Interviewer: What chemical problem does this site pose?

Designer: The target is the copper chaperone PCu(A)C from Pseudonocardia. Its site mixes greasy patches with charged side chains of both signs, so a binder has to bury oily surface and still give each charge a suitable partner. The structures and outcomes are all computational: the effects are computed from scores of the modelled interfaces, not measured by experiment.

Interviewer: Which sequences do we start from?

Designer: Both are numbered from their first residue.
The target chain: MTGSLTGCGAGQLAQTSEQQSAVSGASGDVGPGIALRDVKFPYPADPTGRYPVRSAVAVLAVIINHGSHADELVAVTSPYADPAQMVGTTQIPPDRNLVCGPDPAQPASPLIVGSVRVVLVTNTVLRAGLDTPVTFRFRQAGEVTLLVPMAA
The starting binder, a three-helix minibinder: DSIYRSYLRDLEATLDIVKHAKSKKKKLELLSMFEEAVVKEYKKSRDKDILAIVKYVRKIKREIRKAQ

Co-folded model of the target and the binder:
């Protein structure tokens, strides 16, 4: 495995254990200071690869504030679901990360300020292999819509 | 390994913050905070993949120390 002299990011480390094509979820930026990374839904429990209508779907994401001002996640929406219910930490200080998802305890990086459980209730069937538009809105940074895949 | 993937995700996020930090001192402080957490995990798990993350962070810190 090539060392860090190549200047590559975490992608080189991922190839050490198993091949992945970088981050498996969607990525995007909101304004000059907010980054969204690895945005995805868990793979559905349904063996046919579907979330039925009116099912709860967790949103997994890493939200990075590399700007100079605190911000807040204020809404997560999709035309294919009710507006998300959000429980947990939604404020993101400068130089800190917020983690969305059902895996909030792992790992306890000192740069993670907390976690938030973000849950959409579907109004249609969501299918593995198809992306779902999801809009993330922040108090200061504005909003972005990402095409969110299901985790592999 | 889900623990390895979690630390890798957190490393990527940390590097994003470090890239935008205003000073060498701040970059090194942030990386040291992350390194400390990963070293603690390595001492617990003895996972070679976790050790690779530690080594990578240390190498980045050396490169930053040498930069203008």
């Amino acid at each position: 495995m090539t060392g860090s002299l190549t200047g590559c990011g975490a992608g080189q480390l991922a190839q050490t254990s198993e091949q992945q094509s970088a981050v498996s979820g969607a990525s995007g930026d909101v304004g000059p200071g907010i980054a969204l990374r690895d945005v995805k839904f868990p793979y559905p429990a349904d063996p046919t690869g579907r979330y039925p209508v009116r099912s709860a779907v967790a949103v997994l994401a890493v939200i990075i504030n590399h700007g100079s001002h605190a911000d807040e996640l204020v809404a997560v929406t999709s035309p294919y679901a009710d507006p998300a219910q959000m429980v947990g930490t939604t404020q993101i200080p400068p130089d800190r990360n917020l983690v969305c998802g059902p895996d909030p305890a792992q790992p306890a990086s000192p740069l993670i300020v907390g976690s938030v459980r973000v849950v959409l209730v579907t109004n249609t069937v969501l299918r593995a292999g198809l992306d779902t538009p999801v809009t993330f809105r922040f108090r200061q940074a504005g909003e972005v819509t990402l095409l969110v895949p299901m985790a592999a | 390994d889900s623990i390895y993937r979690s630390y890798l995700r957190d490393l990527e996020a940390t590097l994003d913050i470090v890239k935008h930090a205003k000073s060498k001192k701040k970059k090194l402080e942030l990386l040291s905070m992350f390194e400390e957490a990963v070293v603690k995990e390595y001492k617990k798990s003895r996972d070679k993949d976790i050790l690779a993350i530690v080594k990578y962070v240390r190498k980045i810190k050396r490169e930053i120390r040498k930069a203008q």

Interviewer: The first round puts glycine in place of Ala13, lysine in place of Ala37 and asparagine in place of Lys59. What are those residues doing?

Designer: Ala13, on the binder's helix 1, packs against the target's Ile64. Ala37, on helix 2, only grazes the target's Ala108 and Pro110, and Lys59, on helix 3, has no lasting contact. Together the substitutions are expected to hurt badly, so the working design stays as it is. The model can't place the variant reliably, so there are no new contacts to read. Glycine does remove the small greasy side chain facing Ile64, which may contribute.

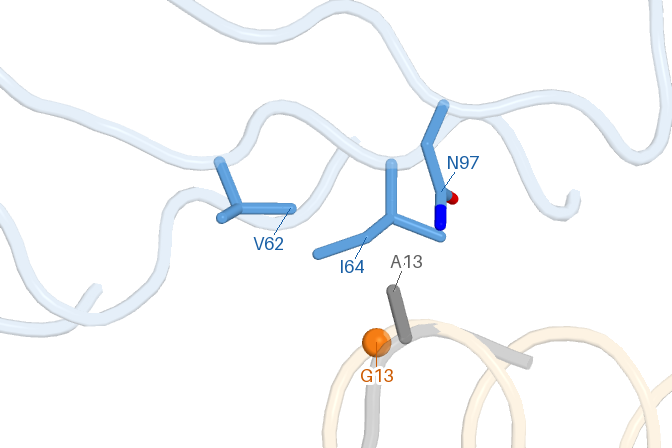
Glycine in place of the binder's Ala13, near the target's Val62, Ile64 and Asn97, with the old side chain gray, the new one orange and the target's residues blue. Only one of the repeated predictions is pictured each time, with dashes for its possible hydrogen bonds; the discussion ignores those that don't recur across predictions.

Interviewer: Next come lysine in place of Arg5, tyrosine in place of Ile17 and serine in place of Asp49.

Designer: Ile17 is the one with real contacts: from helix 1 it packs on the target's Ile64, Asp95 and Arg96. Arg5 has none that last, and Asp49 on helix 3 merely brushes the target's Ser17. Predicted affinity falls sharply, and the working design is kept. Again the modelled placement is unreliable. Tyrosine's larger, more polar side chain may fit poorly where isoleucine sat, but three changes came at once.

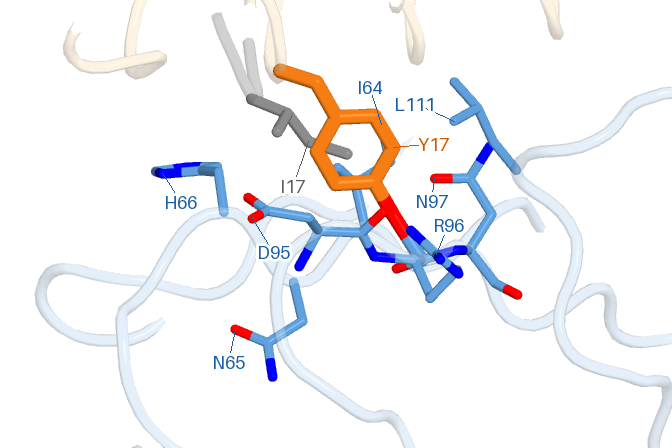
Tyrosine in place of the binder's Ile17, with target residues including Ile64, His66, Asp95 and Arg96.

Interviewer: Then leucine in place of Tyr7, glutamate in place of Asp16 and glutamate in place of Leu30?

Designer: On helix 1, Tyr7 packs on the target's Pro107, while Asp16 forms a salt bridge with the target's Arg37 and touches Ile64. On helix 2, Leu30 lightly meets the target's Arg96 and Leu111. The predicted effect is negative, so none of the three is adopted. Without a dependable pose, the contacts don't say which substitution is responsible.

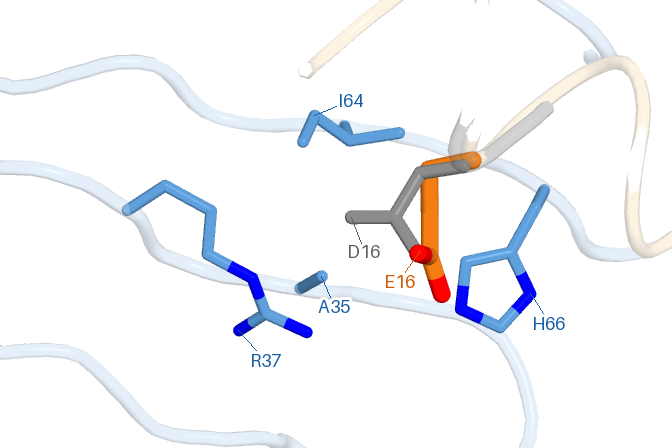
Glutamate in place of the binder's Asp16, laid onto the earlier design's pose, near the target's Ala35, Arg37, Ile64 and His66.

Interviewer: What about valine in place of Ala13, with serine in place of both Ala37 and Ile53?

Designer: Ala13 still packs on the target's Ile64, Ala37 grazes Ala108 and Pro110, and Ile53 on helix 3 makes slight contact with the target's Leu13. Predicted affinity is much lower, and the working design doesn't change. This variant has no trustworthy placement either. Valine is greasy but bulkier than alanine, so space around position 13 may be short, though the serines could also be to blame.

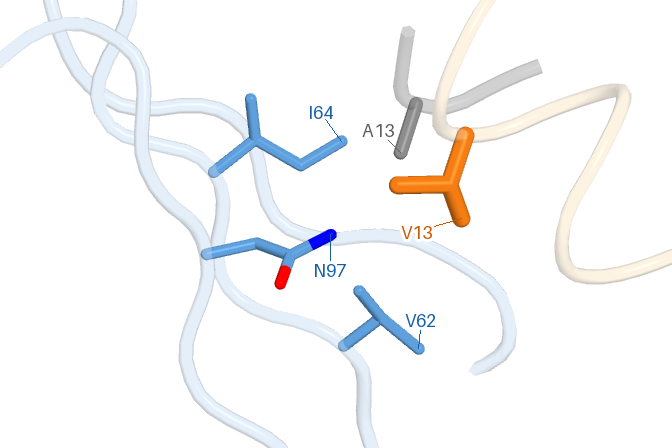
Valine in place of the binder's Ala13, near the target's Val62, Ile64 and Asn97.

Interviewer: Now a single substitution: phenylalanine in place of Tyr56.

Designer: Tyr56 packs from helix 3 on the target's Gly9 and Leu13. Predicted affinity barely moves, so the tyrosine stays. Phenylalanine keeps both contacts, which suggests that the aromatic ring matters more here than the hydroxyl.

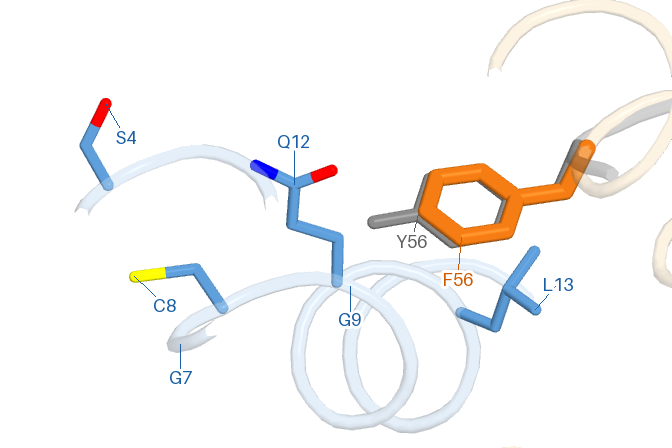
Phenylalanine in place of the binder's Tyr56, beside target residues including Gly9 and Leu13.

Interviewer: And the same phenylalanine, combined with methionine in place of Glu12 and histidine in place of Ile60?

Designer: Glu12, on helix 1, packs on the target's Ala10; Ile60, on helix 3, has no lasting contact. The trio is predicted to make no real difference and isn't carried forward. Met12 loses the Ala10 contact and His60 finds none, while Phe56 holds its place and the binder's Lys59 now reaches the target's Cys8 and Gly9. Those small gains and losses may offset one another.

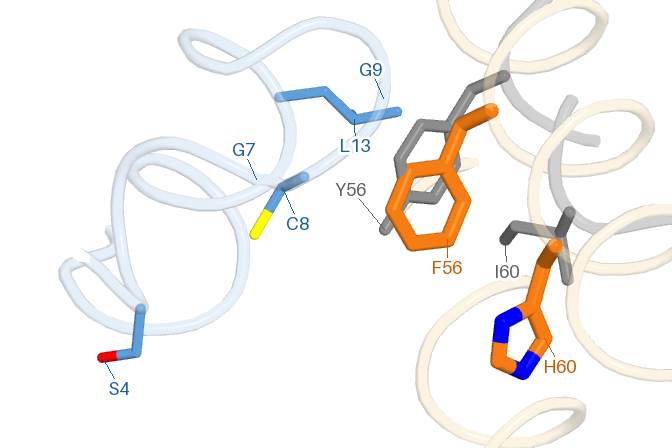
Phenylalanine in place of the binder's Tyr56 and histidine in place of Ile60, near the target's Gly9 and Leu13.

Interviewer: Suppose tryptophan in place of Glu12 is tried by itself.

Designer: The residue it replaces has that one contact, with the target's Ala10. The computed effect is close to nil, and Glu12 remains. The binder shifts, and the tryptophan only skims the target's Leu13 and Ser17. A large aromatic ring seems to gain little unless it finds a surface to cover.

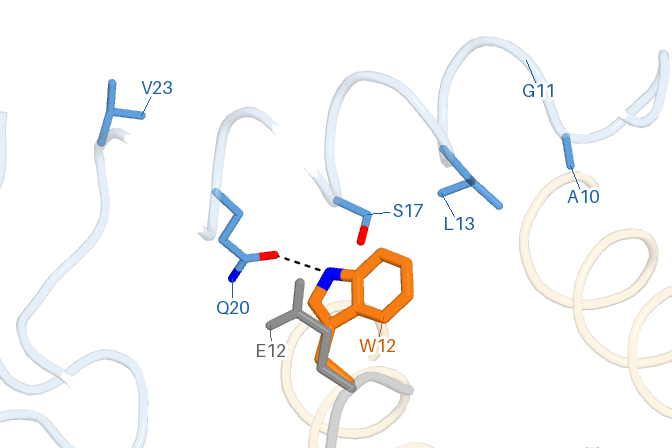
Tryptophan in place of the binder's Glu12, near target residues including Ala10, Leu13 and Ser17.

Interviewer: Position 17 returns, this time with leucine in place of Ile17 and nothing else altered.

Designer: Ile17 is packing on the target's Ile64, Asp95 and Arg96. This substitution is expected to help greatly, and it enters the working design. Leu17 keeps Ile64 and Asp95 and exchanges Arg96 for His66. The two side chains are similarly greasy but differ in shape, so a better fit is the likely reason.

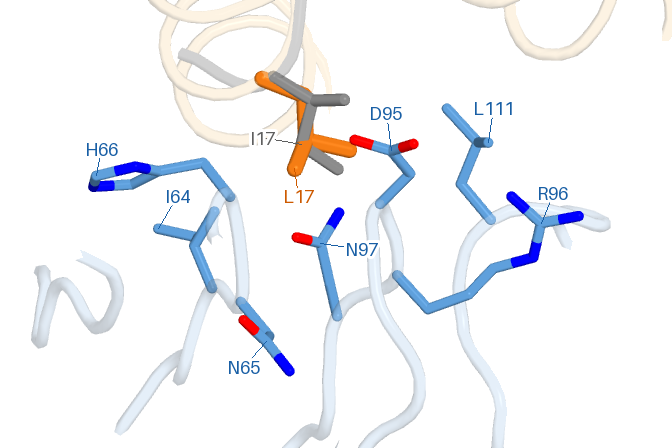
Leucine in place of the binder's Ile17, among target residues including Ile64, His66, Asp95 and Arg96.

Interviewer: Onto that go proline in place of Tyr7, tyrosine in place of Arg9 and leucine in place of Lys19.

Designer: All three are on helix 1. In the working design Tyr7 has no steady contact, Arg9 packs on the target's Val62, and Lys19 packs on the target's Thr6. Predicted affinity drops by a large margin, so the working design holds. Tyr9 does gain a hydrogen bond to the target's Asp38, but the pose shifts and the binder's Tyr4 loses its hydrogen bond to the backbone of the target's Leu13. Proline tends to disrupt a helix, a plausible cause that this trio can't isolate.

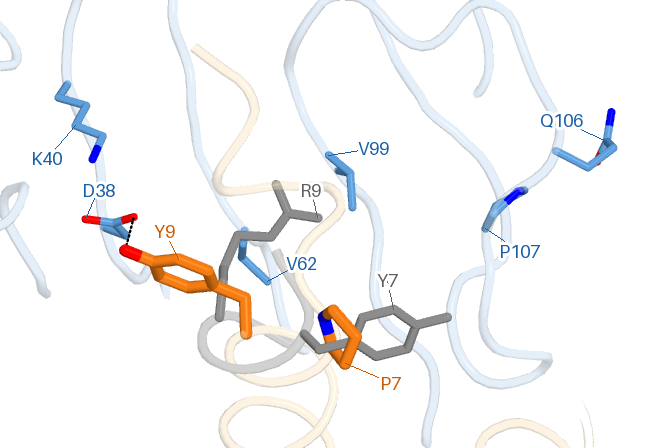
Proline in place of the binder's Tyr7 and tyrosine in place of Arg9, near target residues including Asp38, Val62 and Pro107.

Interviewer: Next, serine in place of Arg5, threonine in place of Asp10 and leucine in place of His20?

Designer: Arg5 is idle, Asp10 just grazes the target's Ile112, and His20 packs on the target's His66. The predicted effect is strongly negative, and all three are dropped. Thr10 and Leu20 actually make more local contacts, adding Pro107 and Ile64 respectively. Yet the binder shifts, and Tyr4 again loses its hydrogen bond, so the damage may come from the altered pose.

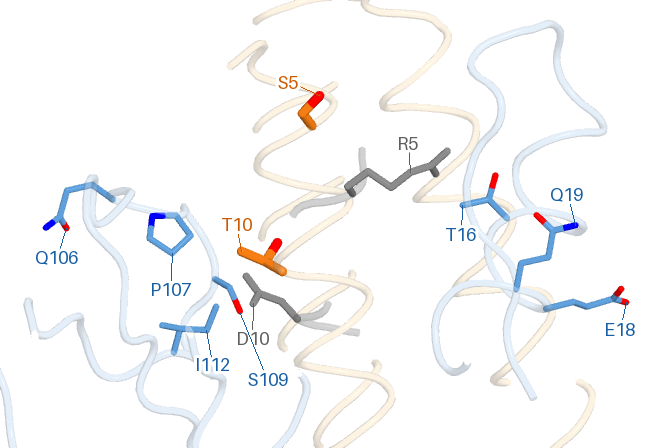
Threonine in place of the binder's Asp10 and serine in place of Arg5, near target residues including Pro107, Ser109 and Ile112.

Interviewer: How about arginine in place of Lys26?

Designer: Lys26, on helix 2, forms a salt bridge with the target's Asp95. Predicted affinity is essentially unchanged, and lysine stays. Arginine preserves the salt bridge but brings its positive charge close to the target's Arg96, which may cancel any benefit.

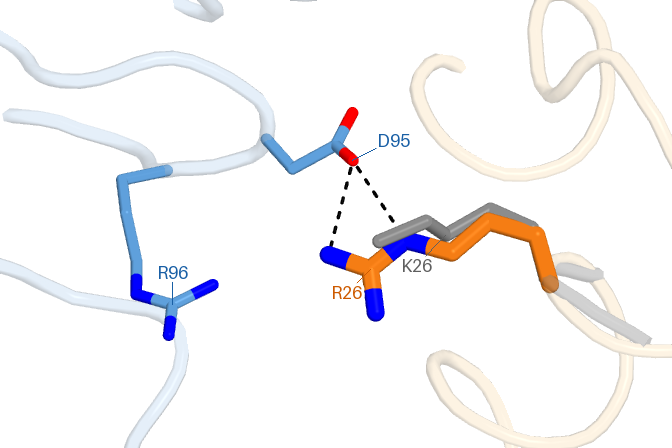
Arginine in place of the binder's Lys26, beside the target's Asp95 and Arg96.

Interviewer: Then phenylalanine in place of Ser6.

Designer: Ser6, near the start of helix 1, has no lasting contact. Predicted affinity rises, and the working design takes up the phenylalanine. Phe6 packs on the target's Gln106, Pro107, Ser109 and Ile112, and the binder's Asp10 gains a hydrogen bond to Ser109. A greasy ring covering a patch that Ser6 left unused is the likely reason, despite some contacts lost elsewhere.

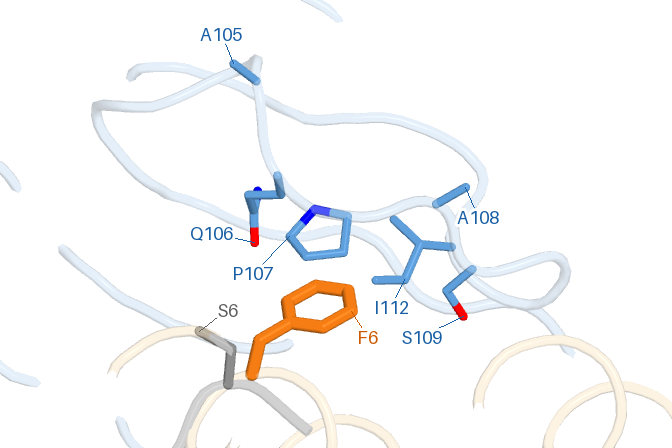
Phenylalanine in place of the binder's Ser6, over target residues including Pro107, Ser109 and Ile112.

Interviewer: And phenylalanine in place of Leu30?

Designer: Leu30, on helix 2, lightly touches the target's Asp95 and Leu111. The model sees no meaningful change, so leucine is retained. Phe30 packs more firmly on Asp95, but an acidic residue offers a greasy ring little, which may be why the extra contact doesn't pay.

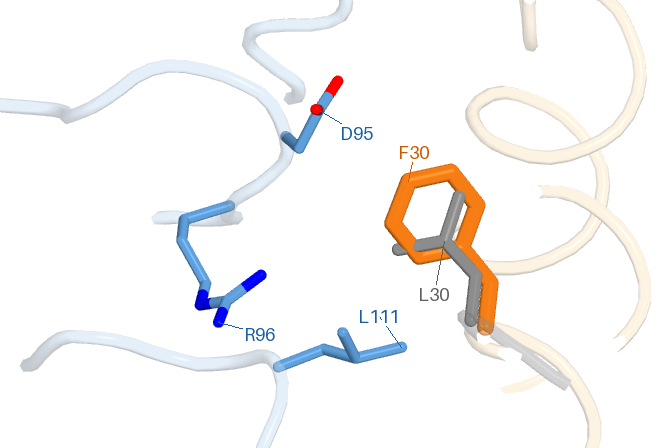
Phenylalanine in place of the binder's Leu30, near the target's Asp95, Arg96 and Leu111.

Interviewer: The next round combines glutamine in place of Arg9, phenylalanine in place of Glu12 and glutamate in place of Asp16.

Designer: Arg9 packs on the target's Val62 and hydrogen-bonds to Gln106. Glu12 now has no steady contact, and Asp16 has its salt bridge with the target's Arg37. Together they are expected to help, and all three join the working design. Gln9 hydrogen-bonds to the target's Asp38, Phe12 packs on Leu5, Ala14 and Val23, and Glu16 keeps the salt bridge while adding Ala35, despite sitting near the like-charged Asp29. Phe12's new greasy contacts are a likely contributor, but the credit can't be divided.

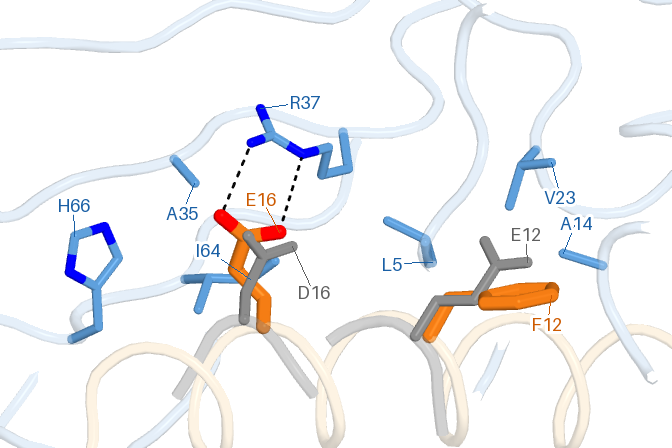
Glutamate in place of the binder's Asp16 and phenylalanine in place of Glu12, near target residues including Leu5, Ala14, Val23 and Arg37.

Interviewer: Does phenylalanine in place of Tyr56 fare any differently in this new setting?

Designer: Tyr56 now also hydrogen-bonds to the backbone of the target's Ala10, besides packing on Gly9 and Leu13. Even so, predicted affinity is about the same, and tyrosine stays. Phe56 keeps only the Leu13 contact, so that greasy packing probably matters most.

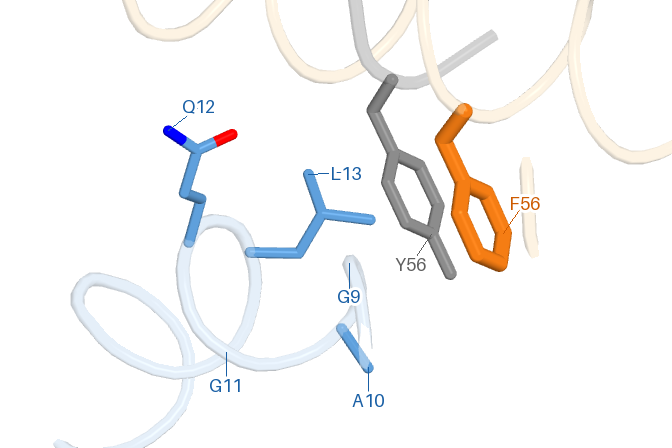
Phenylalanine in place of the binder's Tyr56, near target residues including Gly9, Ala10 and Leu13.

Interviewer: And lysine in place of Ala13, alone?

Designer: Ala13 is still packing on the target's Ile64. The substitution is expected to hurt severely, and alanine is kept. Lys13 touches Val62, Ile64 and Asn97, but the pose shifts, and Gln9 loses its contacts with Asp38 and Val62. A long, charged side chain probably suits this small, greasy spot poorly.

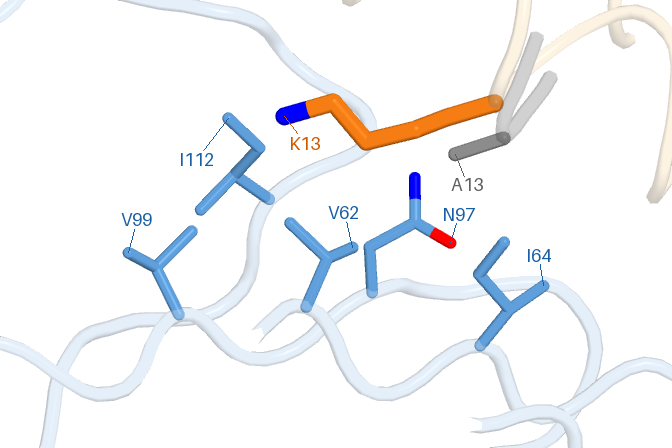
Lysine in place of the binder's Ala13, near target residues including Val62, Ile64 and Asn97.

Interviewer: Where does the working design end up?

Designer: It carries Phe6, Gln9, Phe12, Glu16 and Leu17, and its predicted affinity is far higher than the starting design's.
The best design overall: DSIYRFYLQDLFATLELVKHAKSKKKKLELLSMFEEAVVKEYKKSRDKDILAIVKYVRKIKREIRKAQ

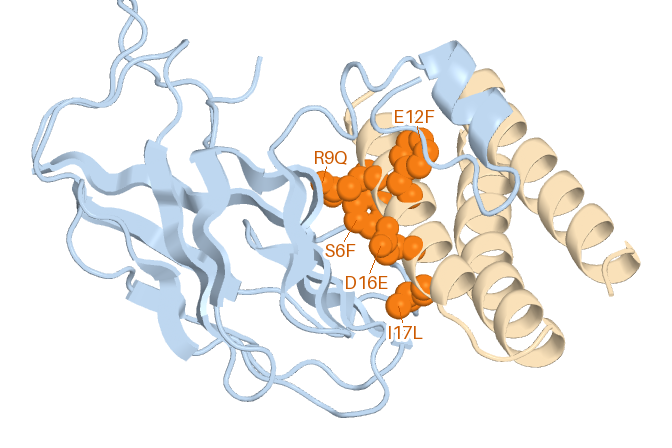
The whole final complex, with the target pale blue, the binder pale orange and the side chains that differ from the start shown as orange spheres.

Interviewer: So what does this target want from a binder?

Designer: The predictions favor a greasy face on helix 1. Leucine at position 17, against the target's Ile64 and His66, has the clearest support, followed by phenylalanine at position 6, over Pro107 and Ile112. Position 13 favors a small alanine: glycine, valine and lysine all coincide with large predicted losses, though only lysine was tested alone. At position 12, phenylalanine looks useful, but it arrived with other changes, and methionine and tryptophan brought no gain.

Charges need matching partners. An acid at position 16 can pair with the target's Arg37; glutamate appears in one losing trio and one winning trio, so its advantage over aspartate is unsettled. A positive charge at position 26 suits the target's Asp95, with lysine and arginine about equal. At position 56, an aromatic ring against the target's Leu13 seems to suffice. What the predictions advise against is a long, charged side chain at position 13 and, more tentatively, added greasy bulk there, proline within helix 1 or changes that shift the whole pose.